Biochemist: The target is an ArnR1-like winged helix-turn-helix domain-containing protein from the TACK group: MPIVPYNSLPWQALEILRVLHEDFDGRASLADLSGRVNLGGEEGRSKIALTDYYINKYLKGKYVSVELVEKKLYVNITEVGESIARRYSDFMSYEERMPLKKMKKKIKVEKIVGDKS

The starting antibody Fv, numbered sequentially along each chain, is: VH: QVQLLESGGKLVKPGGSLRLSCAASGFTFSSRKMIWIRQAPGKGLEWISYIYPGGARKIYADSLMGRFTISRDNAKNSLYLQMNSLRTEDTAVYYCARSIVLRSSPYSFSPVFDHWGQGTLVTVSS VL: DIVMTQSPLSLPVTPGEPASISCRSSQSLVDVLGDTFLEWYLQKPGQSPQLLIYLVSNRASGVPDRFSGSGSGTDFTLKISRVEAEDAGVYYCMQTRHKTYTFGGGTKVEIK

Co-folded model of the target and the binder:
């Protein structure tokens, strides 16, 4: 079974997987998914176009599949995608929208212990 | 100090409804997946439901048949379980628990339930 | 749902002797990234459950090294090398591999 390091995907791709997993139970239209994610785009940019860019460049095939149903594009998480999202979601949930660079530093810590409030 | 305190358990008649609460303190509640588990008198543990930090995704045990609803209010650090159409077999101590992630390697980690409340007793009886 | 079957249901043990508890799942608990999502919890009399073992064989913080977990796929074992009086209680295995979680039926360890 191949090991898939979280640092092989940009944070925007991980965020798309997280939202698809957490908010949509693994399946959403591109429009609905785009409306829920925040990928750091500037005001005035198409959220759908930005989301579609990250899906096609980094996620399609291995981590999600995309299908056209009745004129709508749907994004479906794969088993590999869900396994990544599940790990990312549980690990990063209180640090939502943290830049991937900062997240990669935290992931390199040898052991993650529980929340200390 | 992590604390979870369930409340709302009482005697209700079959067909009735009841809402349980779980008050959380000592950790960042809004960052944690939260879980309800129950234990009927003299019986084993039964997982009921969990809810993701954002409150949107919720998963339920199949045996509940849509009768229970988990929810959370992150501003109030509170977890809820709304129970409808109660049956005598729903009689149990109800626990809330938090999930954390524990790690065994750079690529291996798992959610676990590291802290449980003391439970609240729900009795469903005529 | 995944069925988790524990044996024995009750295990009387003389202090200082080993104990062994079996847990079997109806489906593999290995995910596509190779992790096996099997945990062990102990519920001492009058207490809430506490985590003992995660990812099959890793002891949680503060758990004595007399506790060890092993197994693969669908068959798992919790061993106590030398049982102490404080180990009395009900032991549960639990799977979190699938989106619906399940506990085993429990094994009551009694000190003779």

Structural biologist: All structures and outcomes here are model predictions, untested by experiment.

Biochemist: What happens in the first trial, heavy-chain R98Y with light-chain D31S+L33E?

Structural biologist: Arg98 grazes the target's Asp115, Asp31 forms a salt bridge with its Arg87, and Leu33 packs against its Ser83 and Arg87. The predicted effect is negative, with no reliable pose. Losing a charge pair and a hydrophobic contact may both matter. The starting design remains the template.

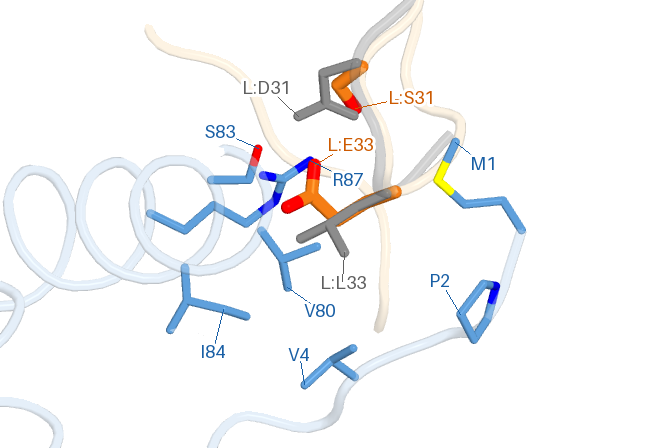
Light-chain D31S+L33E overlaid on the earlier pose near target Ser83 and Arg87, with old side chains gray, new ones orange and target residues blue. Dashes in these pictures mark polar contacts in a single prediction; the text goes by what most predictions agree on, which may be fewer bonds.

Biochemist: And heavy-chain Y52D with light-chain L33F?

Structural biologist: Besides replacing Leu33, this removes a tyrosine that lies against target His21 and Glu22 and hydrogen-bonds to His21. The pair is predicted to be deleterious, and the pose is uncertain. Aspartate might be repelled by Glu22.

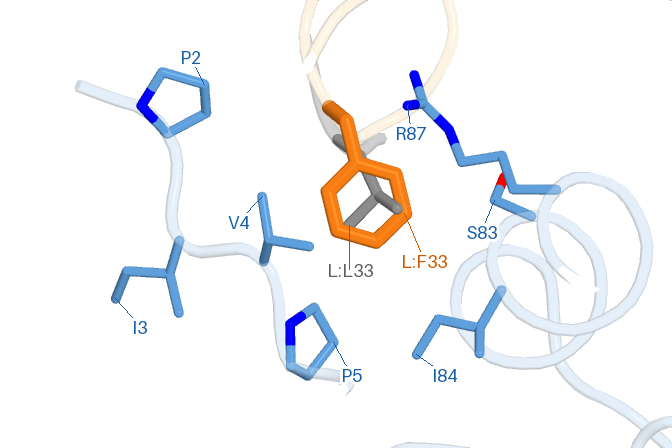
Light-chain L33F near target Ser83, Ile84 and Arg87.

Biochemist: What about heavy-chain Y107F+P111S, in CDR-H3?

Structural biologist: Tyr107 rests on target Pro5, while Pro111 only brushes target Asp90. The modelled interaction gets stronger, making this the template. The pose shifts: Phe107 meets target Ile3 and Val113, and Ser111 hydrogen-bonds to Asp90, which loses its salt bridge to heavy-chain Lys33. Serine's hydroxyl plausibly helps, though neither mutation is isolated.

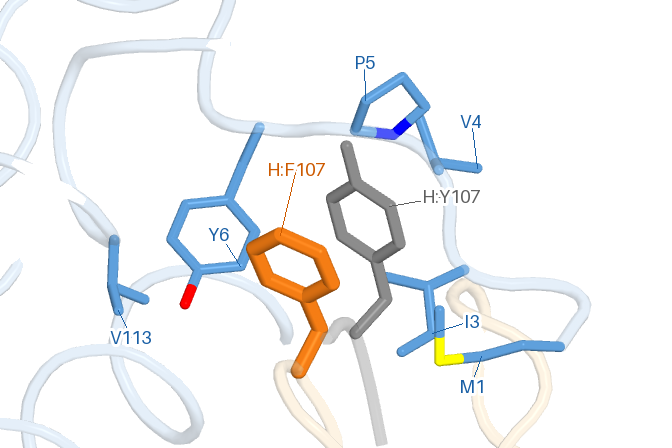
Heavy-chain Y107F near target Ile3, Pro5 and Val113.

Biochemist: Next, heavy-chain A56R with light-chain F37Y?

Structural biologist: Ala56 touches target Asp23, and Phe37 lies against target Arg86. This is predicted to strengthen binding, so both carry forward. Tyr37 keeps its contact, while Arg56 forms a salt bridge with Asp23 that may outweigh repulsion from the target's nearby Arg36.

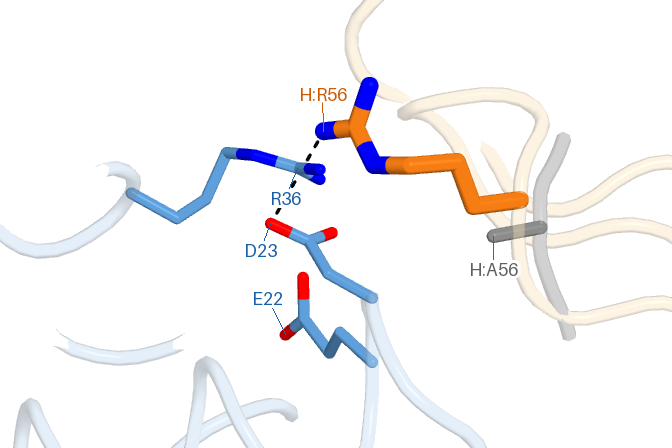
Heavy-chain A56R near target Asp23 and Arg36.

Biochemist: How does heavy-chain R56G+V101R with light-chain L33F fare?

Structural biologist: Arg56 pairs with target Asp23, Val101 sits on the target helix at Asp90, Ser93 and Tyr94, and Leu33 contacts target Tyr6, Ser83, Ile84 and Arg87. The predicted effect is strongly negative, and no dependable pose emerges. Glycine cannot keep the salt bridge, and the larger residues may crowd their sites.

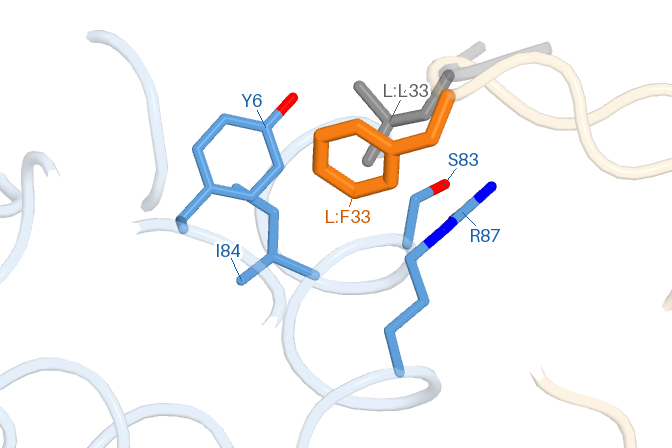
Light-chain L33F overlaid on the earlier pose beside target Tyr6, Ser83, Ile84 and Arg87.

Biochemist: And heavy-chain S31N+Y52F+V101P?

Structural biologist: Ser31 skims target Ser93 and Glu96, Tyr52 still hydrogen-bonds to target His21, and Val101 covers the same helical patch. The combination is predicted to be beneficial and becomes the template. Asn31 hardly reaches Ser93, Phe52 keeps the ring's packing, and heavy-chain Arg57 gains a hydrogen bond to His21. Pro101 retains valine's packing and may stiffen the loop.

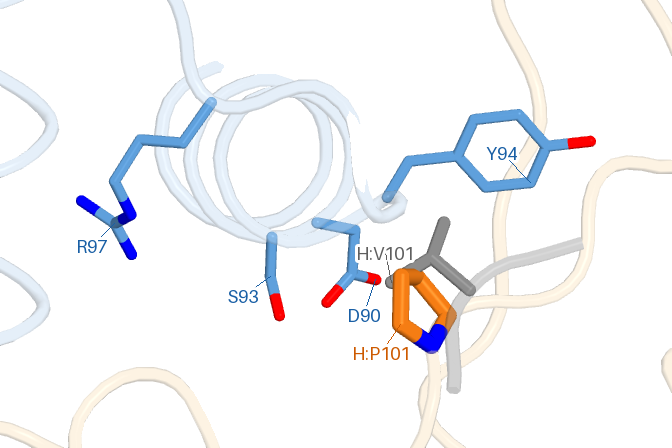
Heavy-chain V101P beside target Asp90, Ser93 and Tyr94.

Biochemist: What does light-chain D31Q+L33W do?

Structural biologist: Both CDR-L1 residues engage target Arg87, Asp31 by charge and Leu33 by packing. The modelled interaction gets much weaker, without a trustworthy pose. Glutamine lacks the charge, and tryptophan may fit poorly where leucine sat.

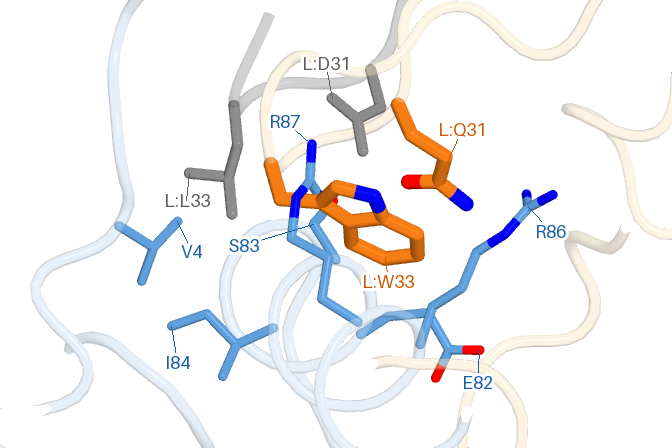
Light-chain D31Q+L33W overlaid on the earlier pose near target Ser83, Ile84 and Arg87.

Biochemist: Then heavy-chain F52K with light-chain L33D?

Structural biologist: Phe52 lies on target His21 and Glu22, and Leu33 on target Val4, Ser83, Ile84 and Arg87. This is predicted to weaken binding greatly. The antibody docks differently, with Lys52 pairing with target Asp90 and Asp33 touching target Tyr6. Charged side chains apparently cannot replace the nonpolar packing.

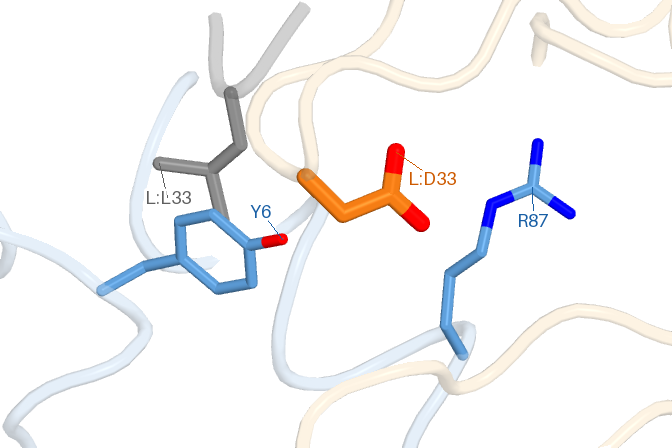
Light-chain L33D near target Tyr6 and Arg87, with the old binder overlaid on the new pose.

Biochemist: How about heavy-chain P101V+S111H?

Structural biologist: Pro101 packs on the target helix, and Ser111 hydrogen-bonds to its Asp90. Here the predicted effect is negative. Valine keeps proline's contacts, but His111 scarcely reaches target Arg86 and Asp90. The lost hydrogen bond, or a looser loop, could be responsible.

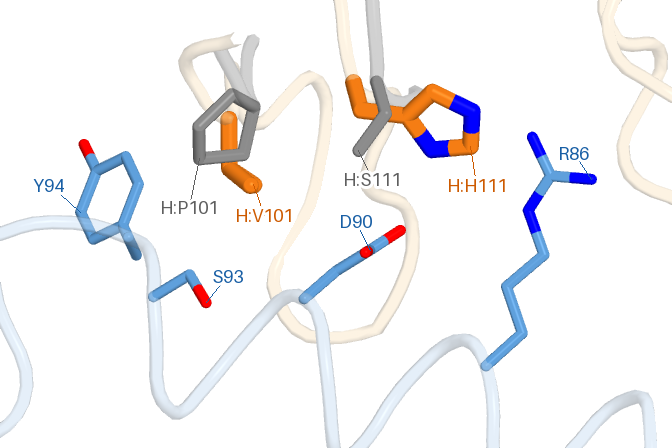
Heavy-chain P101V+S111H near target Arg86, Asp90, Ser93 and Tyr94.

Biochemist: And heavy-chain F52R with light-chain Y37W?

Structural biologist: These rings rest on the target's His21 and Glu22, and on its Arg86, respectively. The trial is predicted to be severely deleterious. Trp37 stays on Arg86 and Arg52 pairs with Glu22, but the pose shifts and heavy-chain Arg57 loses bonds to target His21 and Glu82. The new salt bridge seemingly cannot compensate.

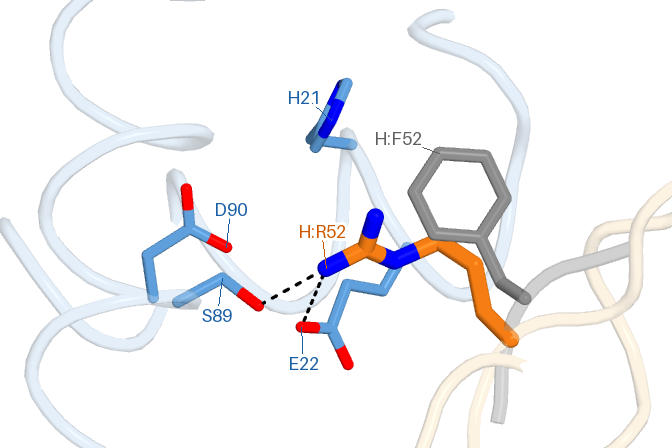
Heavy-chain F52R near target His21, Glu22 and Ser89.

Biochemist: What follows from heavy-chain P53K+I100N?

Structural biologist: Pro53 just grazes target Glu22, and Ile100 has no consistent target contact. The modelled interaction gets stronger, and this becomes the template. Lys53 forms a salt bridge with Glu22 and hydrogen-bonds to target Ser93 and the Ser89 backbone, while heavy-chain Arg32 pairs with target Glu96. Lysine probably helps by reaching Glu22 with Phe52 still in place, though Asn100, also without steady contact, could act indirectly.

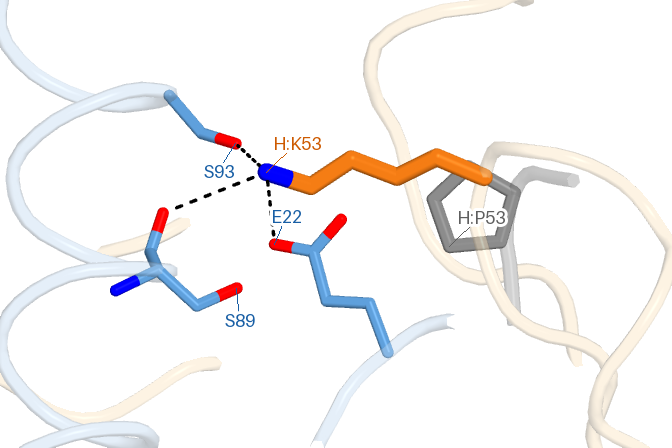
Heavy-chain P53K beside target Glu22, Ser89 and Ser93.

Biochemist: Now heavy-chain F107I with light-chain Y37F?

Structural biologist: Phe107 by now rests on target Pro5, and Tyr37 on target Arg86. The change is predicted to be neutral, so the template stays. Ile107 only brushes target Arg87, while Phe37 keeps its packing. Neither the Pro5 contact nor the tyrosine hydroxyl appears essential.

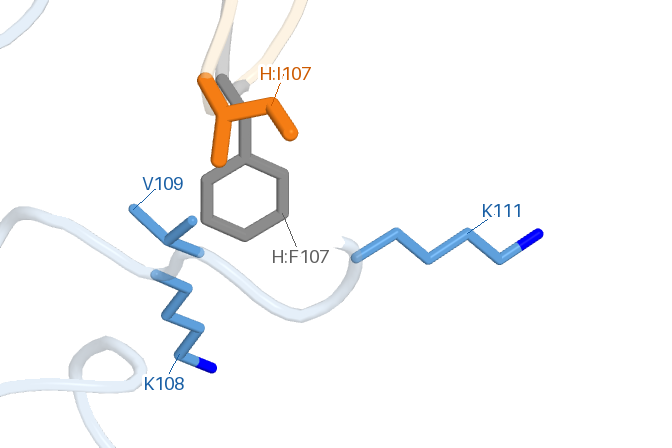
Heavy-chain F107I with target Lys108, Val109 and Lys111, the old binder overlaid on the new pose.

Biochemist: And heavy-chain P101I+S111P?

Structural biologist: Both residues meet target Asp90, with Pro101 also covering Ser93 and Tyr94. Binding is predicted to weaken. Ile101 misses Ser93, and Pro111 packs on target Arg86 but cannot donate a hydrogen bond. Heavy-chain Asn31 and Lys53 also lose some contact, suggesting a less snug fit along the helix.

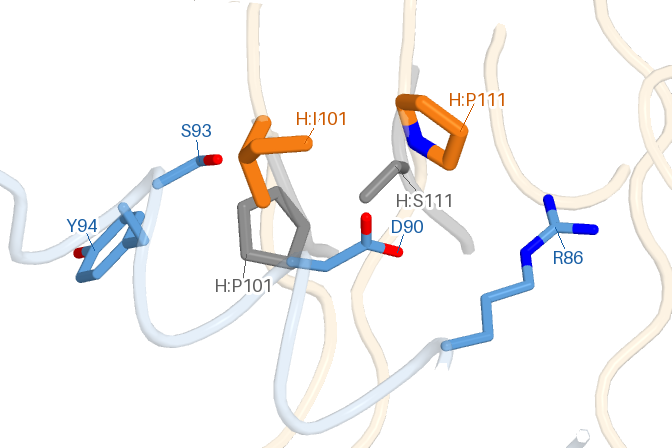
Heavy-chain P101I+S111P near target Arg86, Asp90, Ser93 and Tyr94.

Biochemist: What about heavy-chain F52I with light-chain V32Y+L33F?

Structural biologist: Phe52 covers target His21 and Glu22, Val32 target Glu79 and Val80, and Leu33 target Ser83, Ile84 and Arg87. The predicted effect is sharply negative. The light-chain replacements keep those contacts, but Ile52 loses His21, heavy-chain Asn31 leaves target Ser93, and heavy-chain Lys53 approaches the like-charged target Arg18. The altered shapes may unseat the heavy chain.

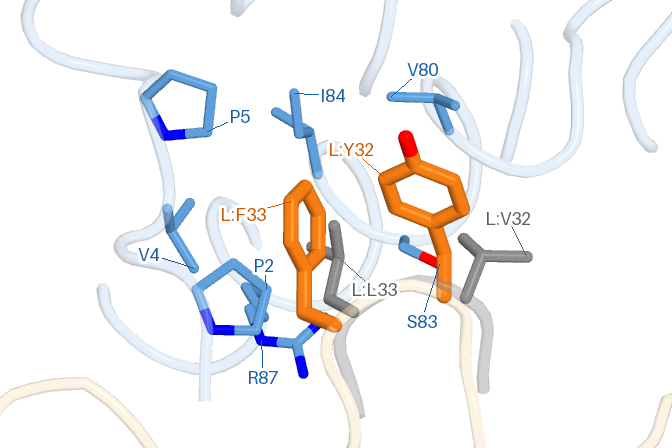
Light-chain V32Y+L33F near target Val80, Ser83, Ile84 and Arg87, with the old binder overlaid on the new pose.

Biochemist: Which design is best overall?

Structural biologist: The one carrying heavy-chain S31N+Y52F+P53K+A56R+I100N+V101P+Y107F+P111S and light-chain F37Y. Its interface is confidently modelled, and its predicted binding is far stronger than the starting design's: VH: QVQLLESGGKLVKPGGSLRLSCAASGFTFSNRKMIWIRQAPGKGLEWISYIFKGGRRKIYADSLMGRFTISRDNAKNSLYLQMNSLRTEDTAVYYCARSNPLRSSPFSFSSVFDHWGQGTLVTVSS VL: DIVMTQSPLSLPVTPGEPASISCRSSQSLVDVLGDTYLEWYLQKPGQSPQLLIYLVSNRASGVPDRFSGSGSGTDFTLKISRVEAEDAGVYYCMQTRHKTYTFGGGTKVEIK

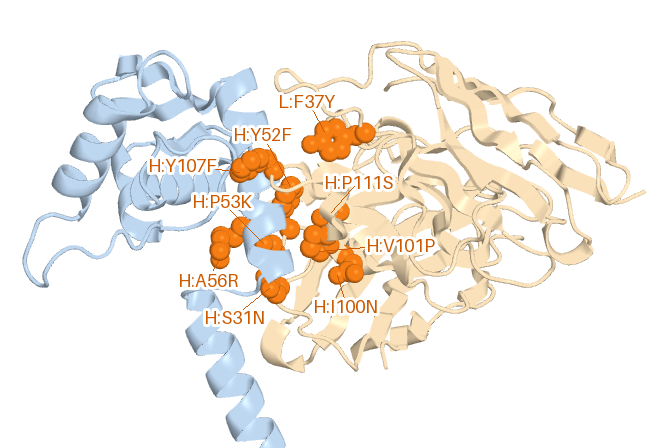
The final complex, with the target pale blue, the binder pale orange and side chains that differ from the start as orange spheres.

Biochemist: So what does this target want from a binder?

Structural biologist: The predictions favor positive side chains at heavy-chain 53, 56 and 57, facing the target's acidic Glu22, Asp23 and Asp25, beside an aromatic ring at heavy-chain 52 on His21. Against the target helix around Asp90, they favor a compact proline at heavy-chain 101 and a small hydrogen-bond donor at 111. The target's Arg87 suits light-chain Asp31 and Asp35 with Leu33 alongside, and its Arg86 suits phenylalanine or tyrosine at light-chain 37.

They disfavor removing the ring at heavy-chain 52, neutralizing light-chain Asp31, and putting acidic or aromatic residues at light-chain 33. Since every trial combines mutations, these individual preferences remain inferences.